A binder for this site on the large ribosomal subunit protein uL22c of Gracilaria tenuistipitata faced a mixed chemical problem. The largely helical surface placed leucine, isoleucine and phenylalanine beside glutamates and a lysine, so covering its nonpolar side chains also meant accommodating charges. All structures and effects on binding described here came from computation, not experiment.

Target sequence: MTNKTTKIQATGKYVRLSTAKTRRVLNQIKGKKYQEAILILEFMTYKPCKIIKKILESAGNNALNLKYEKQNLIIKQAFANDGPKLKRFQPRAQGRAFRIQKPTCHITINLSIN

The starting binder was a 122-residue nanobody (VHH): QLQLVESGGGLVQAGGSLRLSCTASGFTFRMGWFRQGPGKEREFVASIRDYSGSTYYADSVKGRFTISRDNAKNTLYLQMNSLKSEDTAVYYCATRARDKSGNEWGEYQAYWGKGTRVTVSS

Folding the sequences together gives this model.
Amino acid sequence: MTNKTTKIQATGKYVRLSTAKTRRVLNQIKGKKYQEAILILEFMTYKPCKIIKKILESAGNNALNLKYEKQNLIIKQAFANDGPKLKRFQPRAQGRAFRIQKPTCHITINLSIN
Amino acid sequence: QLQLVESGGGLVQAGGSLRLSCTASGFTFRMGWFRQGPGKEREFVASIRDYSGSTYYADSVKGRFTISRDNAKNTLYLQMNSLKSEDTAVYYCATRARDKSGNEWGEYQAYWGKGTRVTVSS
Repeated sequence: MTNKTTKIQATGKYVRLSTAKTRRVLNQIKGKKYQEAILILEFMTYKPCKIIKKILESAGNNALNLKYEKQNLIIKQAFANDGPKLKRFQPRAQGRAFRIQKPTCHITINLSIN
Repeated sequence: QLQLVESGGGLVQAGGSLRLSCTASGFTFRMGWFRQGPGKEREFVASIRDYSGSTYYADSVKGRFTISRDNAKNTLYLQMNSLKSEDTAVYYCATRARDKSGNEWGEYQAYWGKGTRVTVSS
């Protein structure tokens, strides 16, 4: 038996965004056609939209490299998972440590052929 | 500051036609129509690029709606034909634009109108 799996996907790892806010945007584009999702992201004013659009465009370019047409692509999956928190101020010369925790997330977008 | 003013909404019978207009007060790059039905999320309807005139339509309106633009009037149109009760929504005009006050273009420079209500009676 032959078993062939073709993934049309892109990921953004360690993105400096909260997972919850990122998921709100991703839910707006799940199941949409590629071209529609790009337009939605261009017109939305939410902070994650720029980064999500870049990841989506990367997935779309991967599809073009495989000779698929963008008009036939739909967003099969779009999700975000928690990443590590960024901790930068360690240690100080005075012996005191100060840590600022900034959320990160990992964003994955999978495309399928309509 | 860029302003978008929609007009042309109203009550129309199923199968009827309606033309929406949206006048922009400044330079626009890409314009589009979105709509929000009762209890639904806002959804994309159609877009047009000012430079090329290229259009894109959501599948639900393709063949029934036509987006167009009069660059001299800086006005976006949506011709809606063969209207269905499912087309009942508040229709919003949107654009991506550079702020006339000199601010650079960015994700936060998207502009929206207040919307115009379309009701399609069954």

Residues are numbered sequentially along each chain, not by an antibody convention. Each trial was built on the current lead, initially the starting binder, and compared with it.

## Trial 1: S47E

Binder S47 rested against target L39. In this binder, S47E was predicted to reduce binding and was not kept. The variant could not be placed reliably on the target, but a long, charged side chain plausibly fitted poorly beside leucine.

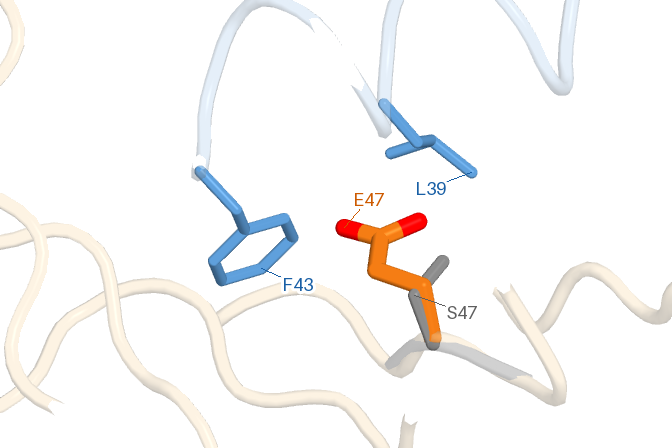
S47E overlaid on the earlier pose near target L39 and F43, with the old side chain gray, the new one orange and target residues blue. These views use one predicted model apiece and draw its polar contacts as dashes; the discussion ignores those that don't recur across predictions.

## Trial 2: R96Y/N103P

Binder R96 hydrogen-bonded to the backbone of target E42 and lay against E42 and F43, whereas binder N103 had no persistent contact. By the model's reckoning, the variant was a weaker binder than the current lead, which was retained. Its binding geometry was uncertain. Loss of the arginine contacts or a loop constrained by proline could each have contributed.

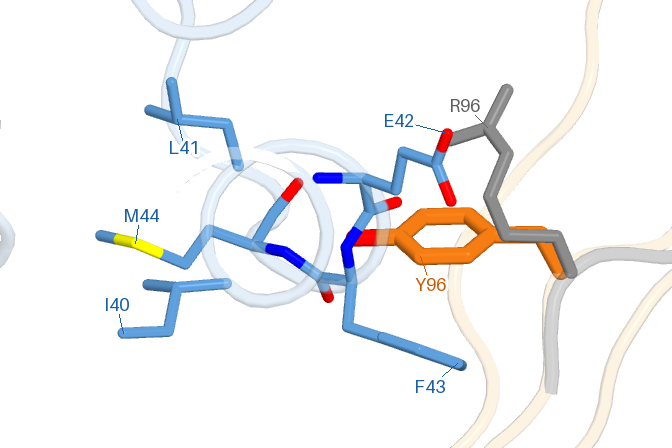
R96Y overlaid on the earlier pose, with target I40 through M44.

## Trial 3: Y51S

Binder Y51 made no consistent contact with the target. The Y51S variant was predicted to bind more tightly than the current lead and replaced it. S51 also lacked a steady partner, although binder S47 gained contact with target F43. Removing the ring may have let neighbouring residues settle differently, but no direct contact explained the gain.

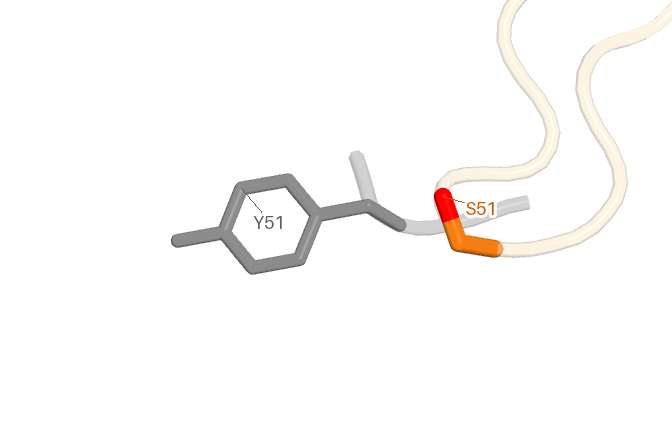
Y51S, with no target residue near enough to be drawn.

## Trial 4: Y56S

Binder Y56 lay across target Q35, E36 and L39. Y56S greatly reduced predicted binding and was discarded. No dependable model of the complex emerged. Serine retained a hydroxyl but presumably could not cover the stretch of helix spanned by the aromatic ring.

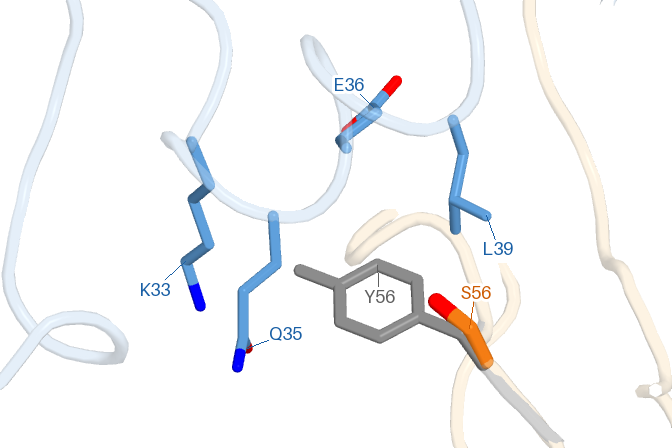
Y56S overlaid on the earlier pose, with target K33, Q35, E36 and L39.

## Trial 5: S47Y

In the current lead, binder S47 touched target F43. The model rated the S47Y variant a weaker binder, and serine stayed. The new contacts could not be assigned. Although tyrosine can pair well with phenylalanine, there may have been too little room for another ring.

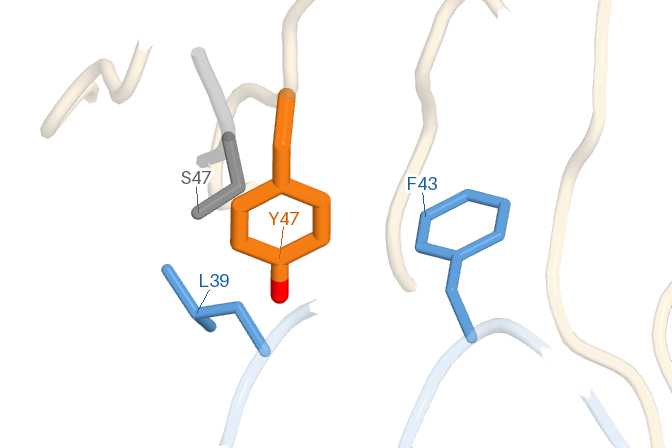
S47Y beside target L39 and F43.

## Trial 6: Y56N/T95V

Binder Y56 covered target Q35, E36 and L39, while binder T95 only grazed target F43. The variant complex was computed to be far less tight than that of the current lead, and neither substitution was kept. Its arrangement was unresolved. Given Y56S, loss of the ring was a likely cause, although T95V could also have contributed.

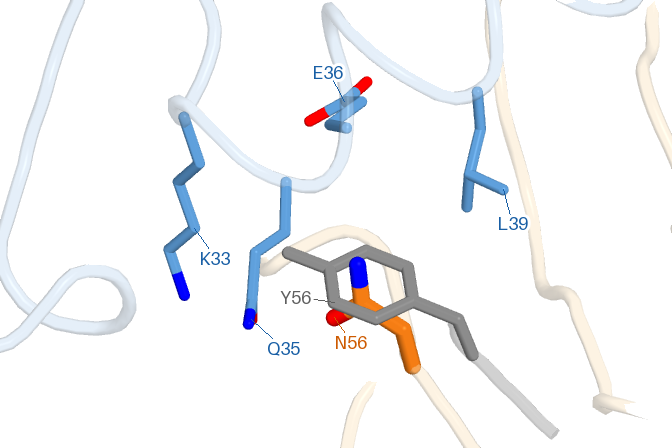
Y56N beside target K33, Q35, E36 and L39.

## Trial 7: R96Y

Binder R96 contacted target E42 and F43 and hydrogen-bonded to the E42 backbone, but also sat near the like charge of target K53. On its own, R96Y sharply reduced predicted binding and was rejected. The variant had no trustworthy placement. Any relief of charge repulsion was apparently outweighed by losing arginine's reach and hydrogen bonding.

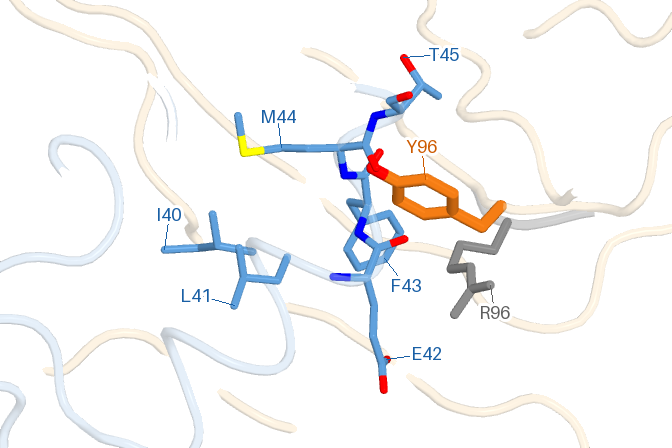
R96Y overlaid on the earlier pose, with target I40 through T45.

## Trial 8: R96Y/E107Y

Binder R96 engaged target E42 and F43 as before, and binder E107 formed a salt bridge with target K50. By the model's reckoning, this variant was a far weaker binder, so the current lead stood. Neither tyrosine could be located with confidence. R96Y alone had already been very costly, leaving the value of the salt bridge unknown.

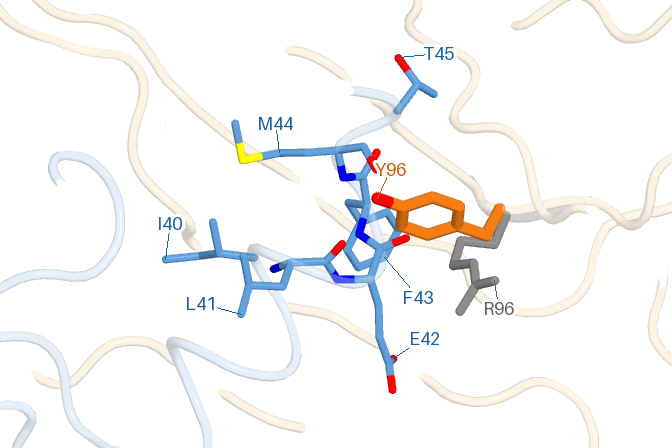
R96Y from the double variant, overlaid on the earlier pose with target I40 through T45.

## Trial 9: S47Q

Binder S47 sat against target F43. The S47Q variant was expected to bind much less tightly than the current lead and was dropped. Its contacts remained undetermined. Since neutral glutamine, acidic glutamate and aromatic tyrosine were all unfavourable, size seemed a better common explanation than charge.

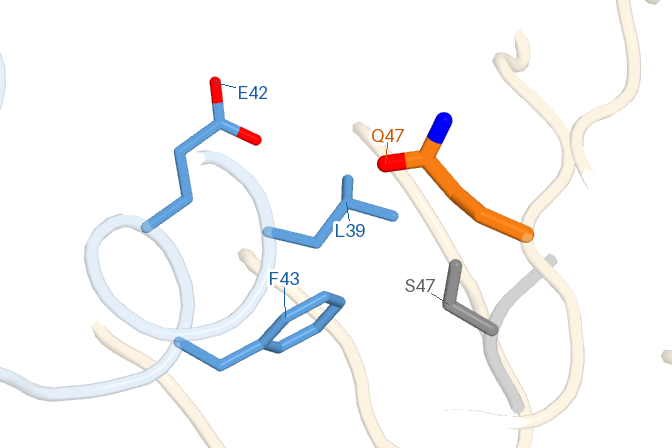
S47Q beside target L39, E42 and F43.

## Trial 10: R30Y/Y56N

Binder R30 formed a salt bridge with target E42 and leaned on L39 and F43; binder Y56 met target Q35, E36 and L39. Together, the substitutions greatly reduced modelled binding and were not adopted. No reliable bound arrangement was found. The pair removed both a complementary charge and the ring at position 56, and their effects could not be separated.

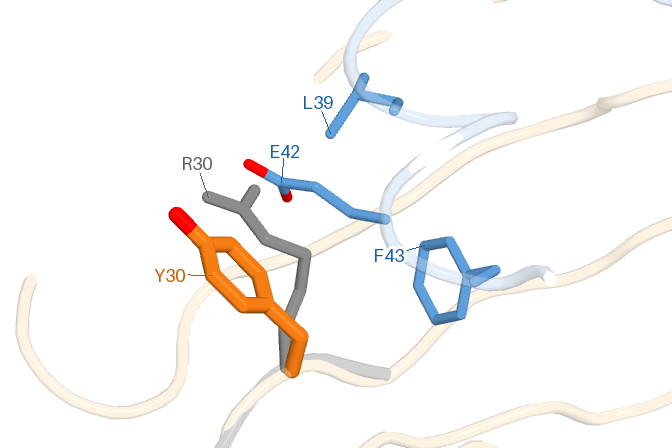
R30Y overlaid on the earlier pose, with target L39, E42 and F43.

## Trial 11: F29N

Binder F29 had no lasting contact with the target. The model judged the F29N variant a stronger binder, and it became the current lead, now carrying F29N/Y51S. N29 made no regular contact either, so the contacts did not explain the result. An effect on the loop presenting neighbouring binder R30 was one possibility.

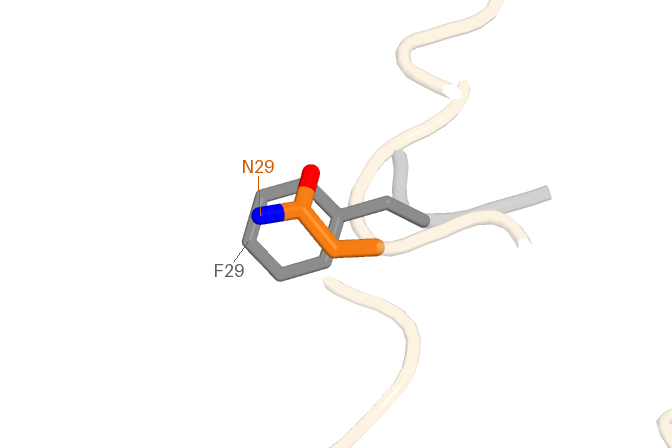
F29N, with no target residue within drawing distance.

## Trial 12: R96Y

Binder R96 still touched target E42 and F43 and bonded to the E42 backbone. The R96Y complex was predicted to be far less tight than that of the current lead, so arginine remained. Y96 touched target E42 but lacked both the hydrogen bond and the F43 contact, suggesting that a rigid ring could not reproduce arginine's fit.

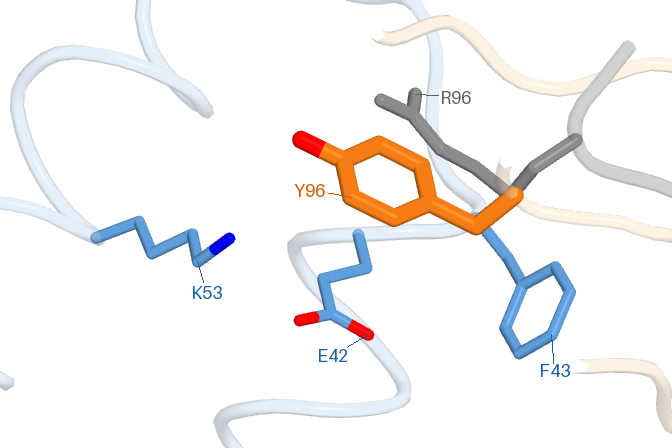
R96Y beside target E42, F43 and K53.

## Trial 13: T95P

Binder T95 made only marginal contact with target F43. In this binder, T95P severely reduced computed binding and was set aside. The bound geometry was unclear. Proline lacks a backbone NH and restricts the chain, so it may have displaced the flanking binder residues A94 and R96, both of which met target F43.

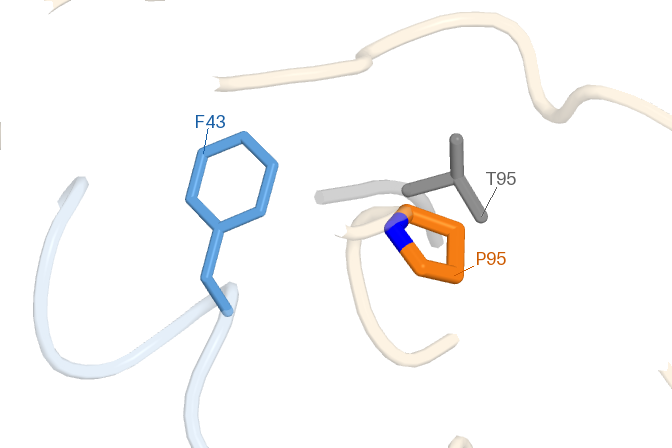
T95P beside target F43.

## Trial 14: R30N

Binder R30 paired with target E42 while lying against L39 and F43. By the model's estimate, the R30N variant was a much weaker binder than the current lead and was not retained. It could not be positioned reliably. Short, neutral asparagine probably replaced neither the salt bridge nor the packing of arginine's long side chain.

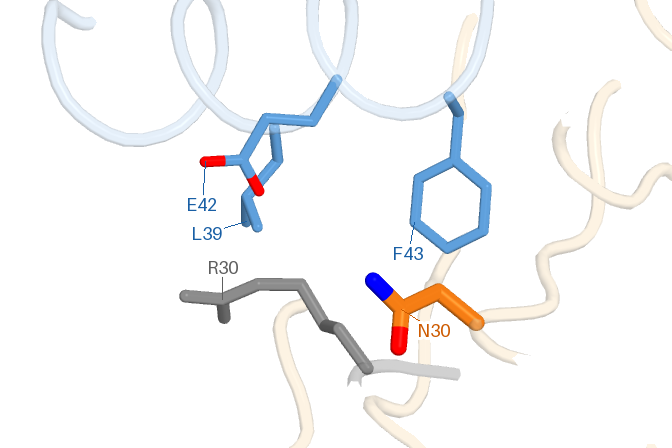
R30N beside target L39, E42 and F43.

## Trial 15: Y56H

Binder Y56 spanned target Q35, E36 and L39. The Y56H variant was modelled as binding far less tightly, leaving the current lead unchanged. Histidine's contacts were uncertain. Together with the serine result, this suggested a need for tyrosine's broad surface, which a smaller, more polar ring did not supply.

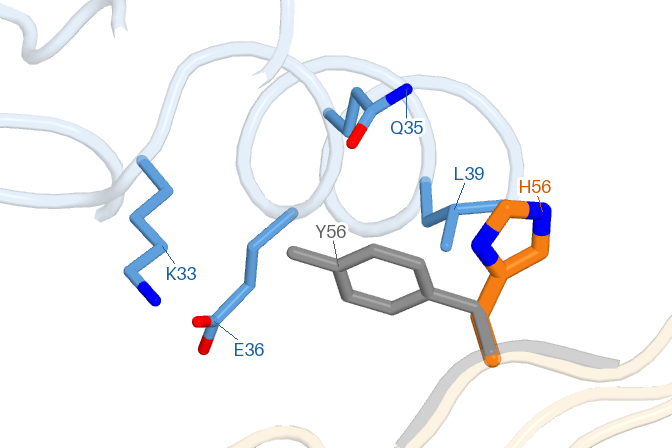
Y56H overlaid on the earlier pose, with target K33, Q35, E36 and L39.

## Trial 16: T95A/A110S

Binder T95 brushed target F43, and binder A110 packed against it. T95A/A110S greatly boosted predicted binding, and both substitutions entered the current lead. A95 remained peripheral, whereas S110 kept the packing and added hydrogen bonds to the backbone of target E42 and F43. Meanwhile, binder F34 lost contact with target I40, and binder W112 lost its hydrogen bond to the target F43 backbone. A small hydroxyl satisfying backbone groups beside a nonpolar patch was a plausible source of the gain, but neither substitution was tested alone.

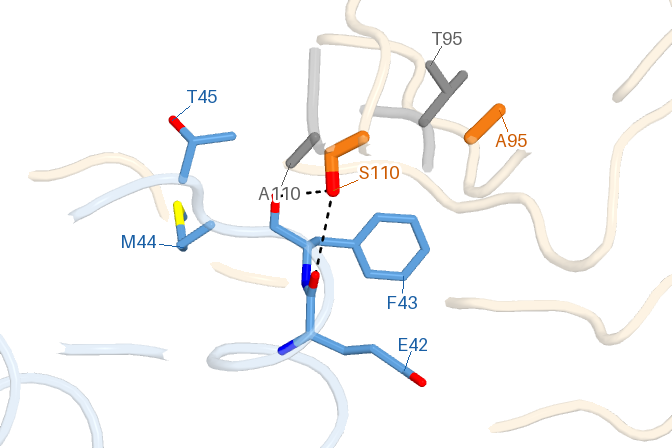
T95A and A110S beside target E42, F43, M44 and T45.

## Trial 17: S52D

Binder S52 had no stable partner on the target. By the model's reckoning, the S52D variant was about as good a binder as the current lead, and it was not carried forward. D52 likewise found no partner, which probably explained why the added charge mattered little.

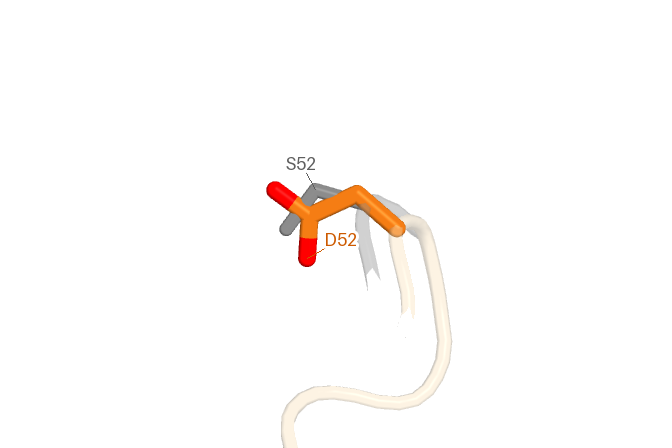
S52D, with no target residue close enough to appear.

## Trial 18: R96Y

Binder R96 lay against target E42 and F43 and, like binder S110, hydrogen-bonded to the E42 backbone. The R96Y variant was predicted to bind far less tightly than the current lead and was rejected. Y96 touched both target residues but made no hydrogen bond, and S110 also lost its bond to E42. Packing alone thus appeared insufficient, and arginine may have helped align the neighbouring polar contacts.

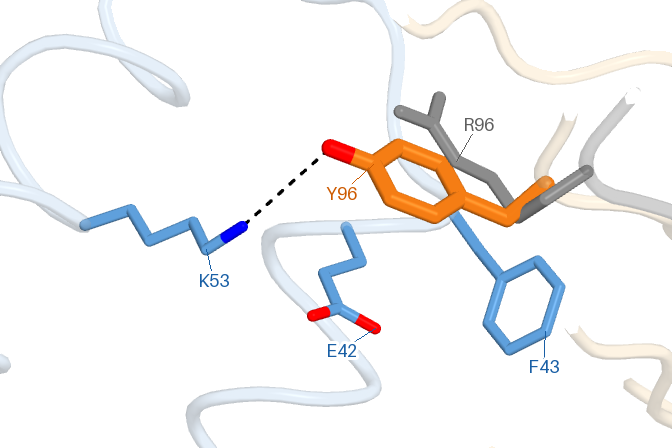
R96Y with target E42, F43 and K53.

## The final design and the target's preferences

The best design overall carried F29N/Y51S/T95A/A110S: QLQLVESGGGLVQAGGSLRLSCTASGFTNRMGWFRQGPGKEREFVASIRDSSGSTYYADSVKGRFTISRDNAKNTLYLQMNSLKSEDTAVYYCAARARDKSGNEWGEYQSYWGKGTRVTVSS

It was predicted to bind far more strongly than the starting nanobody, with moderate confidence in the modelled interface.

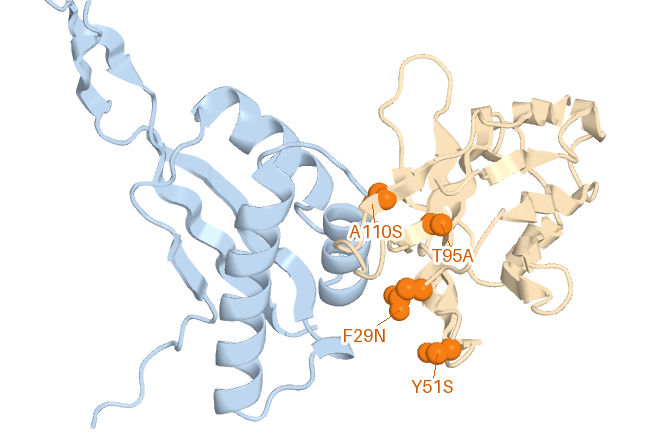
The whole final complex, with the target pale blue, the binder pale orange and side chains differing from the start as orange spheres.

The predictions favoured a binder that surrounded target F43 while hydrogen-bonding to the adjacent backbone. Binder F34, A94 and W112 supplied nonpolar packing, arginine at 96 bonded to the target E42 backbone, and serine at 110, introduced with alanine at 95, bonded to the backbone of both E42 and F43. Arginine at binder position 30 combined packing with a salt bridge to target E42, while tyrosine at 56 covered target Q35, E36 and L39. Position 47 appeared to need a small side chain. Binder F44, against target E36, L39 and I40, and binder D59, paired with target K33, extended the interface but were never varied.

Outside the direct contacts, the predictions preferred smaller polar residues to the original aromatics at binder positions 29 and 51. They argued against larger side chains at 47, smaller ones at 56, asparagine at 30, proline at 95 and tyrosine at 96.